Student: The target is the EIIA component of an ascorbate-specific PTS system from Actinomycetes, or possibly one domain of it: MAKSPSERTRFVPDVVAAQCEAADWEEAIRLVGRLYQEQGIASSEYAEAMIKGVKEFGPYMVLTPGVAMPHAKTVAGVQRPGTAVVTLKTPVEFGSPANDPVDVLISFAAGDNHGHIEMIQSLAGVLSDRALLDRARAAEDDEALMNVFLAHHS

The starting design is a 90-residue minibinder: DSEIREEFRRELREMKRYMLEVLKEYRRENREEEDEDDEARELIRDMILAMLLFMFAVESDDEEEAKEFFEELLRAMEKFEEELERMRRQ

Predicted starting complex, target first:
Amino acid sequence: MAKSPSERTRFVPDVVAAQCEAADWEEAIRLVGRLYQEQGIASSEYAEAMIKGVKEFGPYMVLTPGVAMPHAKTVAGVQRPGTAVVTLKTPVEFGSPANDPVDVLISFAAGDNHGHIEMIQSLAGVLSDRALLDRARAAEDDEALMNVFLAHHS
Amino acid sequence: DSEIREEFRRELREMKRYMLEVLKEYRRENREEEDEDDEARELIRDMILAMLLFMFAVESDDEEEAKEFFEELLRAMEKFEEELERMRRQ
């Protein structure tokens, strides 16, 4: 059963990048991968696994208009669990006509399957919060973008 | 088995498409965030949660969990559609 609003685990990304430029969805995912590398969350191997997943399964991780959730089922390249949020200055096509173009990427790297449930619940909270996502899109820099998620808790 | 795996992948894609069309319709009818019904917001969260759980079960090739979360997704979508109908009658 989902937690009540006052009891929910809040989603705070480990790293963010606002108003980024990417020519296509592959470049956008590699940008997420670079954030993971800089934070010691995951190597480039994980970014390549995420791209492989989109090619194999299609853009199924685009669950709300304009938002993609890059991730991979493997722990290959994952050094510790972590999450990232990237917003794009110019949206990109993931190949999901009903939901494209995408301007928000909410990515996660999980160290094992046991920790998935709480993360999945926090993701559902973010993906269902239209006002939160619109504030994220409007954030002009990384500090503002992180503050969107930090203020959501207060 | 590859046939069962492909069937679940197809179901995932179709359920995603359907869910997003329903959400798009809801957003069209409730353009202002201050007009959002709290009950509808909670049902959207439950529906997205069920979709995420189904998606992860399919990714893990866990047939039993995929069937379980597919059924849960259907129930969540039905509840949301019922709430949409209730809101439209107001």
């Amino acid at each position: 059963m989902a937690k009540s609003p006052s009891e929910r685990t809040r989603f705070v990304p480990d790293v963010v990048a606002a108003q980024c430029e990417a020519a296509d969805w592959e470049e956008a995912i590699r940008l997420v991968g670079r954030l993971y590398q800089e934070q010691g969350i995951a190597s480039s191997e994980y970014a390549e696994a995420m791209i492989k997943g989109v090619k194999e399964f299609g853009p199924y991780m685009v669950l709300t208009p304009g938002v993609a959730m890059p991730h991979a089922k493997t722990v290959a390249g994952v050094q510790r669990p972590g999450t990232a949020v990237v917003t794009l200055k110019t949206p990109v096509e993931f190949g999901s006509p009903a939901n494209d173009p995408v301007d928000v990427l909410i990515s996660f790297a999980a160290g094992d399957n046991h920790g998935h449930i709480e993360m999945i619940q926090s993701l559902a909270g973010v993906l269902s919060d239209r006002a939160l996502l619109d504030r994220a899109r409007a954030a002009e820099d990384d500090e503002a973008l992180m503050n969107v998620f930090l203020a959501h808790h207060s | 088995d590859s046939e069962i795996r492909e069937e679940f992948r197809r179901e995932l894609r179709e359920m995603k498409r359907y869910m997003l069309e329903v959400l798009k319709e809801y957003r069209r009818e409730n353009r202002e965030e201050e007009d959002e019904d709290d009950e509808a917001r909670e049902l959207i969260r439950d529906m997205i949660l069920a979709m995420l759980l189904f998606m992860f079960a399919v990714e893990s090739d866990d047939e039993e969990e995929a069937k379980e979360f597919f059924e849960e997704l259907l129930r969540a979508m039905e509840k949301f559609e019922e709430e949409l109908e209730r809101m439209r009658r107001q």

How does it sit on the target?

Tutor: Structures and binding effects here are all predictions from modelled interfaces, not measurements. The binder uses mainly its first and third helices. Helix 1 runs along target Phe57, Tyr60, Leu63 and Asn99. Helix 3 lays Ile48, Leu49, Leu52 and Phe56 against the target helix bearing Ile120, Ala124 and Leu127, while its Met51 touches target Leu63 and its Glu59 hydrogen-bonds to target Tyr60 and His71.

Student: What does Arg9Phe/Arg27Trp/Arg41Gln do?

Tutor: It is expected to enhance affinity. On helix 1, Phe9 keeps the arginine's contact with target Phe57 and adds Tyr60. Trp27 still lies against target Arg130, without the like charge, and also reaches Pro65. On helix 3, Gln41 only grazes target Ser128. Extra aromatic packing and less repulsion are plausible reasons, but no change can be credited alone. This mutant becomes the reference.

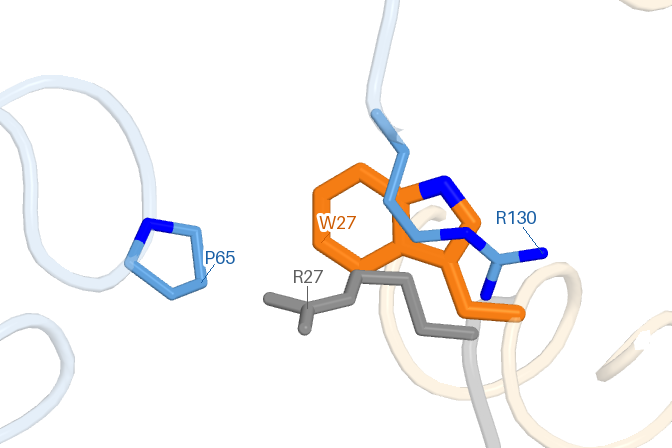
Arg27Trp beside target Pro65 and Arg130, with the old side chain gray, the new one orange and target residues blue. Here and below, any dashes link polar atoms that lie close in one sampled model; the text counts only contacts that most of the models share.

Student: And Glu33Thr, in helix 2?

Tutor: The modelled interface is about as good as before. Glu33 only brushes target Ala131, and threonine finds no steady partner. Binder Asn30 and Glu36 lose a hydrogen bond and a salt bridge to target Arg130, so these links seem dispensable. The reference stays.

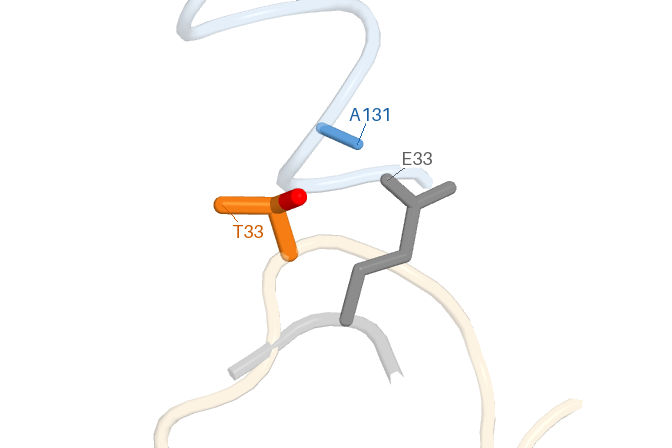
Glu33Thr near target Ala131.

Student: What about Leu20Gly?

Tutor: That is expected to help. Leu20, on helix 1, rests on target Pro65, Ala98 and Asn99, which glycine hardly touches. Nearby, however, binder Lys16 gains a contact with target Tyr60 and a hydrogen bond from its own backbone to Asn99, and binder Leu23 meets target Thr64. Removing bulk may let the helix settle against these loops, outweighing a few lost contacts and glycine's usual cost in a helix. Gly20 joins the earlier changes in the reference.

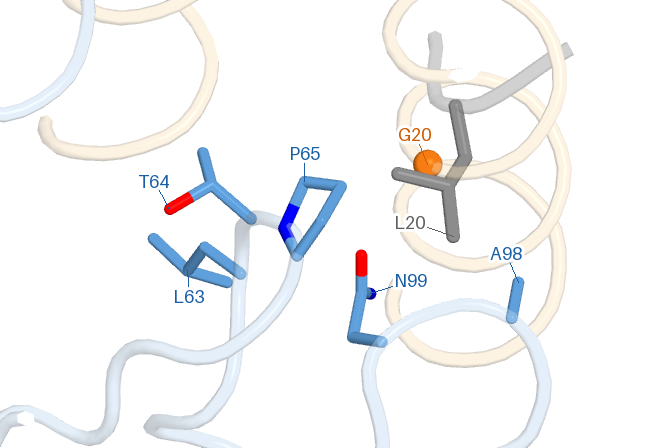
Leu20Gly with target Leu63, Thr64, Pro65, Ala98 and Asn99.

Student: How does Ile48Ala/Leu49Glu/Met51Gln fare?

Tutor: The modelled interface deteriorates, so the reference stands. All three are on helix 3. Ile48 covers target Thr64, Ala124, Leu127 and Ser128, whereas alanine reaches only Ala124. Leu49 sits against target Ile120, Gln121 and Ala124, which glutamate merely skims. Gln51 still meets target Leu63, but with a polar group. Each change plausibly weakens a largely hydrophobic patch, though their shares cannot be separated.

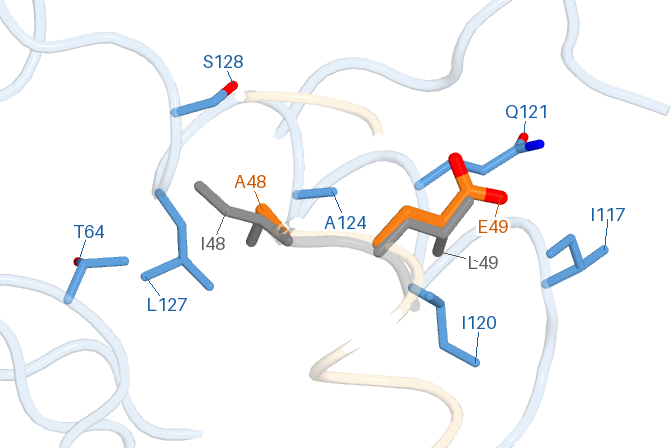
Ile48Ala/Leu49Glu with target residues including Thr64, Ile120, Ala124 and Leu127.

Student: What happens with Arg45Lys/Met51Gln/Met87Val?

Tutor: It is expected to reduce affinity sharply. Arg45, on helix 3, lies against target Arg8 and Ala124 and hydrogen-bonds to the backbone of Gln121. Lysine escapes the like charge of Arg8 but loses that bond, touching only Ala124 and Gly125. Gln51 scarcely reaches target Leu63, and binder Met19 also leaves it. Position 87, on helix 4, has no steady target contact either way, so suspicion falls on the other two changes. None is kept.

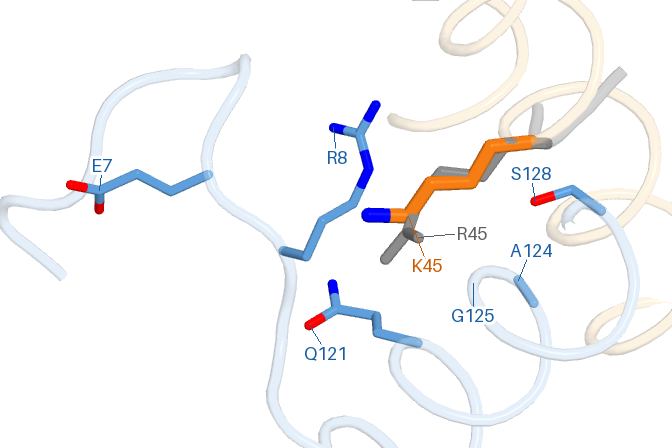
Arg45Lys with target residues including Arg8, Gln121, Ala124 and Gly125.

Student: And Arg17Ala?

Tutor: It is expected neither to help nor to hurt. Arg17, on helix 1, leans on target Pro97, while alanine only grazes that loop. Binder Glu21 picks up target Ala98, which may compensate. The long side chain looks optional, and the reference is unchanged.

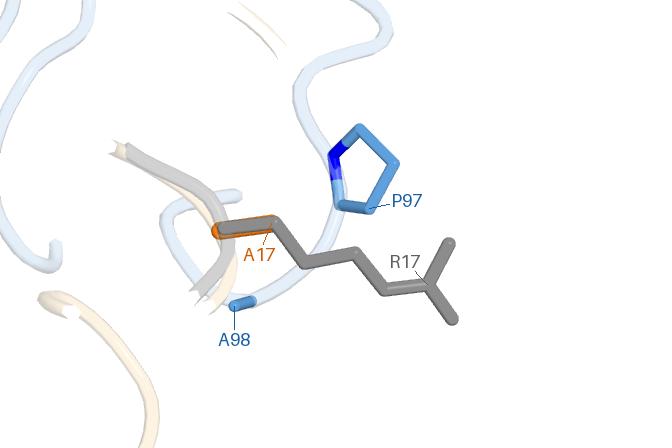
Arg17Ala next to target Pro97 and Ala98.

Student: What of Ala40Gly/Arg45Lys/Met51Gln?

Tutor: This is expected to hurt badly. Position 40, on helix 3, has no steady target contact before or after. Again Lys45 lacks the bond to target Gln121, and Gln51 all but loses target Leu63. Binder Phe69 gains target Ile117 and Ile120, evidently to little avail. The pair shared with the earlier mutant looks like the problem, and the reference holds.

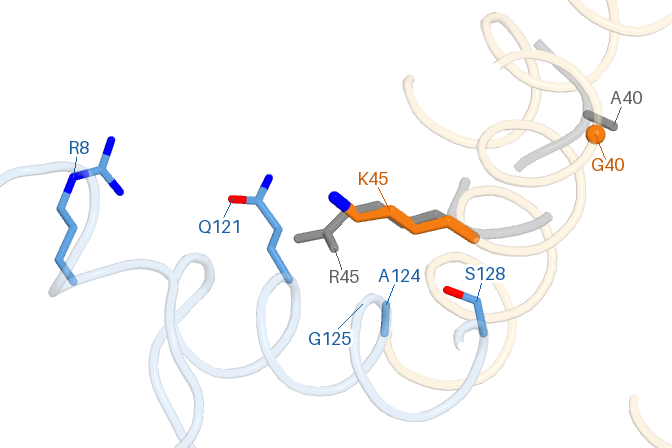
Ala40Gly/Arg45Lys, with target Arg8, Gln121, Ala124 and Gly125.

Student: What does Arg45Lys do alone?

Tutor: The modelled interface neither improves nor deteriorates appreciably, and the reference keeps arginine. Lysine again trades target Arg8 and Gln121 for Gly125, and binder Glu42 loses its salt bridge to Arg8. Since all that is tolerated, Met51Gln becomes the likelier cause of the large losses, alone or in combination with the lysine.

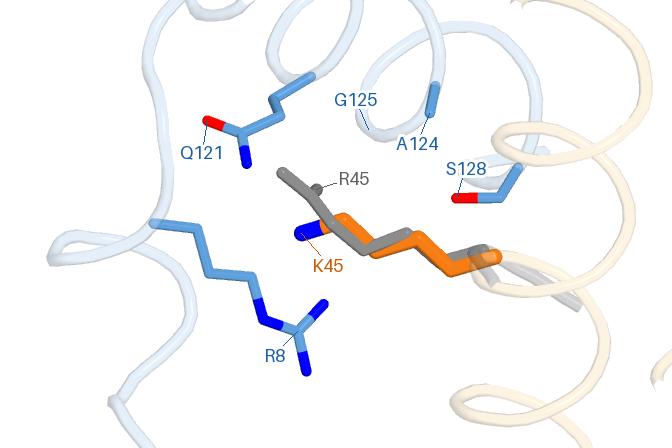
Arg45Lys on its own, with target Arg8, Gln121, Ala124 and Gly125.

Student: How about Glu6Lys/Arg45Lys/Met51Gln?

Tutor: The modelled interface deteriorates severely, and the mutant is dropped. Position 6, on helix 1, makes no steady contact with either charge, and Lys45 sits as before. This time Gln51 touches target Leu63 and even hydrogen-bonds to its backbone. A polar bond apparently cannot replace methionine's nonpolar fit. Every mutant so far containing Gln51 fares worse, although that change is never seen alone.

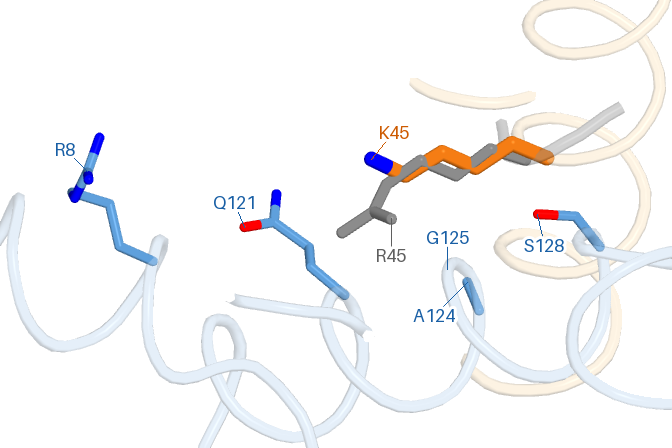
Arg45Lys within this triple mutant, with target Arg8, Gln121, Ala124 and Gly125.

Student: What comes of Met19Leu/Asp35Trp/Arg45Tyr?

Tutor: Expected affinity is essentially unchanged. On helix 1, Leu19 has only a faint version of methionine's contact with target Leu63. Position 35, on helix 2, stays off the interface. Tyr45 lies against target Arg8, Ala124 and Gly125, shedding both the repulsion and the hydrogen bond, which may offset each other. Position 45 seems to accept quite different side chains. The reference remains.

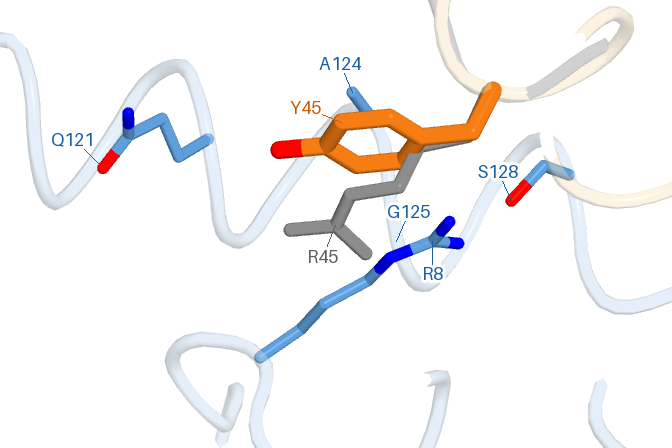
Arg45Tyr with target Arg8, Gln121, Ala124 and Gly125.

Student: And Arg17Trp/Gly20Ile/Phe56Ser?

Tutor: A large drop in affinity is expected. Phe56, on helix 3, nestles among target His71, Phe108, His116 and Ile120, and serine replaces all that with a hydrogen bond to His116. Trp17 gives up target Pro97 and just brushes Ala98. Ile20 puts bulk back against target Ala98, and binder Lys16 loses its bonds to target Val62 and Asn99. Both the missing ring and renewed crowding could contribute. Nothing carries forward.

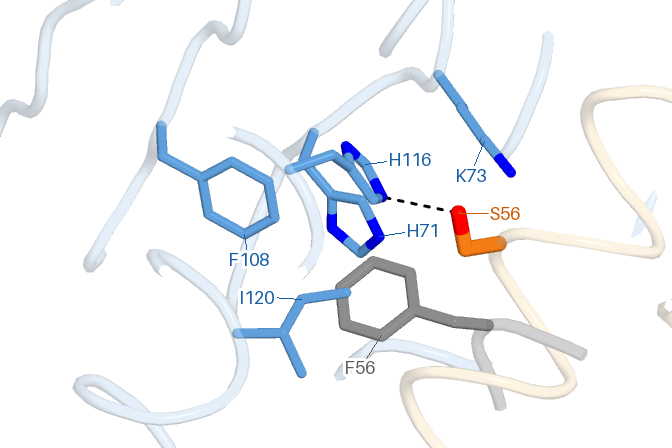
Phe56Ser with target His71, Phe108, His116 and Ile120.

Student: What does Ser60Asp do?

Tutor: It is expected to make little difference. Serine and aspartate alike, at the end of helix 3, only graze target Lys73. Opposite charges might attract, but no salt bridge forms. The reference keeps serine.

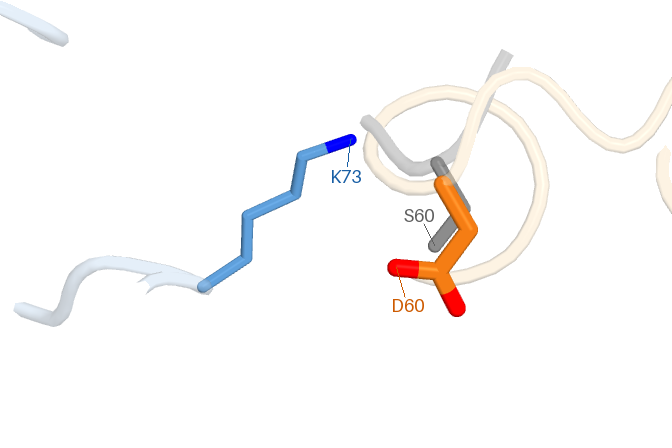
Ser60Asp near target Lys73.

Student: And Phe8Leu?

Tutor: The modelled interface holds level. Neither side chain at this helix 1 position has a steady target partner. Binder Leu12 gains target Tyr60, as it does with Ser60Asp, without evident benefit. The reference is retained.

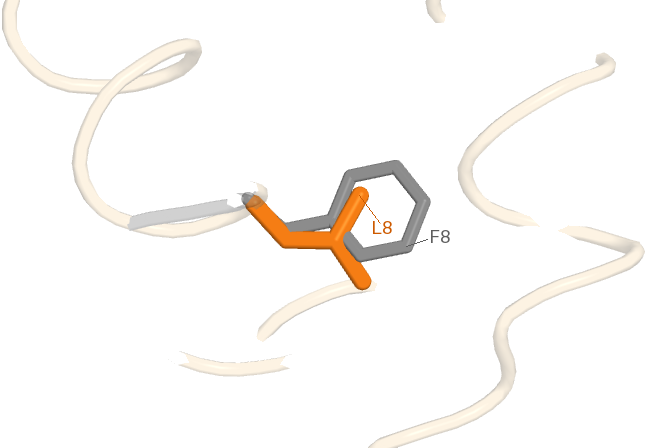
Phe8Leu, with no target residue close enough to be drawn.

Student: How does Lys16Arg/Arg45Leu/Ile48Tyr turn out?

Tutor: It is expected to hurt greatly, and the binder shifts on the target. Lys16 hydrogen-bonds to target Pro59, Val62, Ser96 and Asn99, and arginine keeps only the bonds to Pro59 and Ser96. Tyr48 abandons isoleucine's site for target Leu63, while Leu45 moves onto target Leu63, Leu127 and Ser128. The larger side chains at 16 and 48 may not fit, but with the whole pose moving, blame is hard to assign. The reference stays.

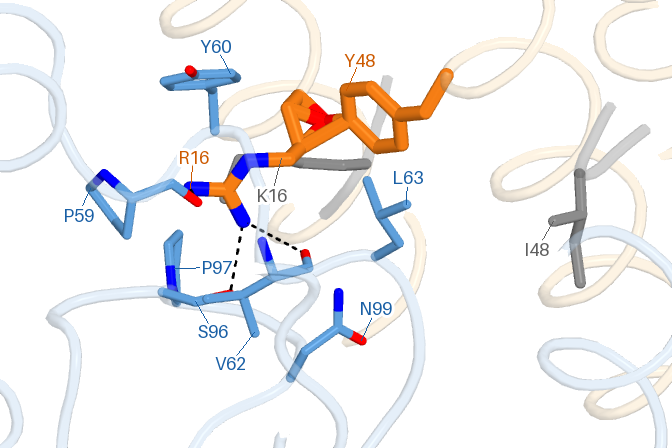
Lys16Arg/Ile48Tyr with target residues including Pro59, Tyr60, Val62, Leu63 and Ser96.

Student: What about Met19Ser/Lys24Leu/Ile44Gln?

Tutor: No real change in affinity is expected. Ser19 nearly loses target Leu63. Leu24, also on helix 1, keeps target Pro65 but drops lysine's contact and hydrogen bond with Ala98. On helix 3, Gln44 touches target Ser128 as isoleucine does and adds a bond to its backbone, while binder Gln41 loses that same bond. These positions seem forgiving, or the effects cancel. The mutant is not adopted.

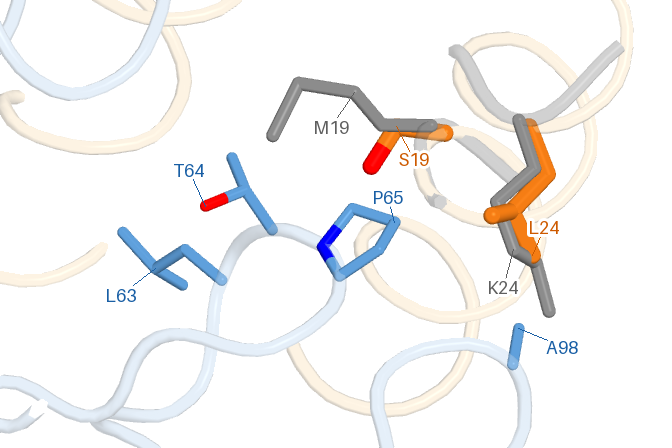
Met19Ser/Lys24Leu with target Leu63, Thr64, Pro65 and Ala98.

Student: Which design comes out best overall?

Tutor: The one carrying Arg9Phe/Leu20Gly/Arg27Trp/Arg41Gln. Its modelled interface improves greatly on the starting one and is predicted with confidence: DSEIREEFFRELREMKRYMGEVLKEYWRENREEEDEDDEAQELIRDMILAMLLFMFAVESDDEEEAKEFFEELLRAMEKFEEELERMRRQ

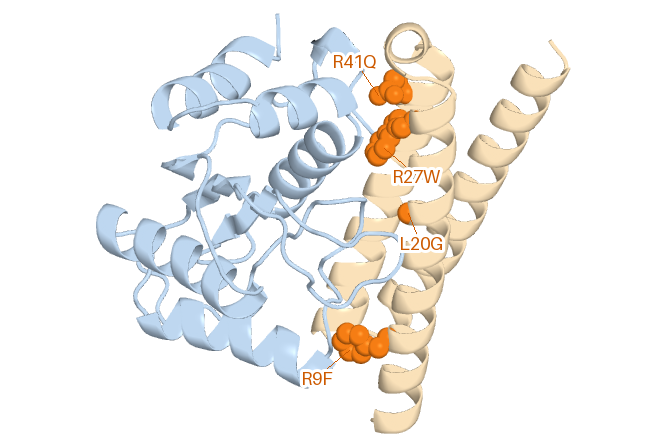
The final complex, with the target pale blue, the binder pale orange and side chains that differ from the start as orange spheres.

Student: So what does this target want from a binder?

Tutor: The predictions favor a hydrophobic face on helix 3: Ile48 and Leu49 against the target helix around Ala124, Met51 on target Leu63, and an aromatic Phe56 by target His71 and Phe108. Binder Leu52, Met55 and Glu59 also make extensive contacts, though they are never varied.

On helix 1, they favor Lys16 bonding to the target's loops and glycine over leucine at 20, the one gain traced to a single change. Phe9 by target Phe57 and Tyr60 and Trp27 by target Pro65 and Arg130 are favored as a set with Gln41. Binder positions 8, 17, 33 and 60 tolerate the changes tried, as does 45 with lysine or tyrosine.

Mostly on the evidence of combined changes, the things to avoid are polar or small replacements in the hydrophobic face, especially glutamine at 51, and extra bulk at 16, 20 or 48.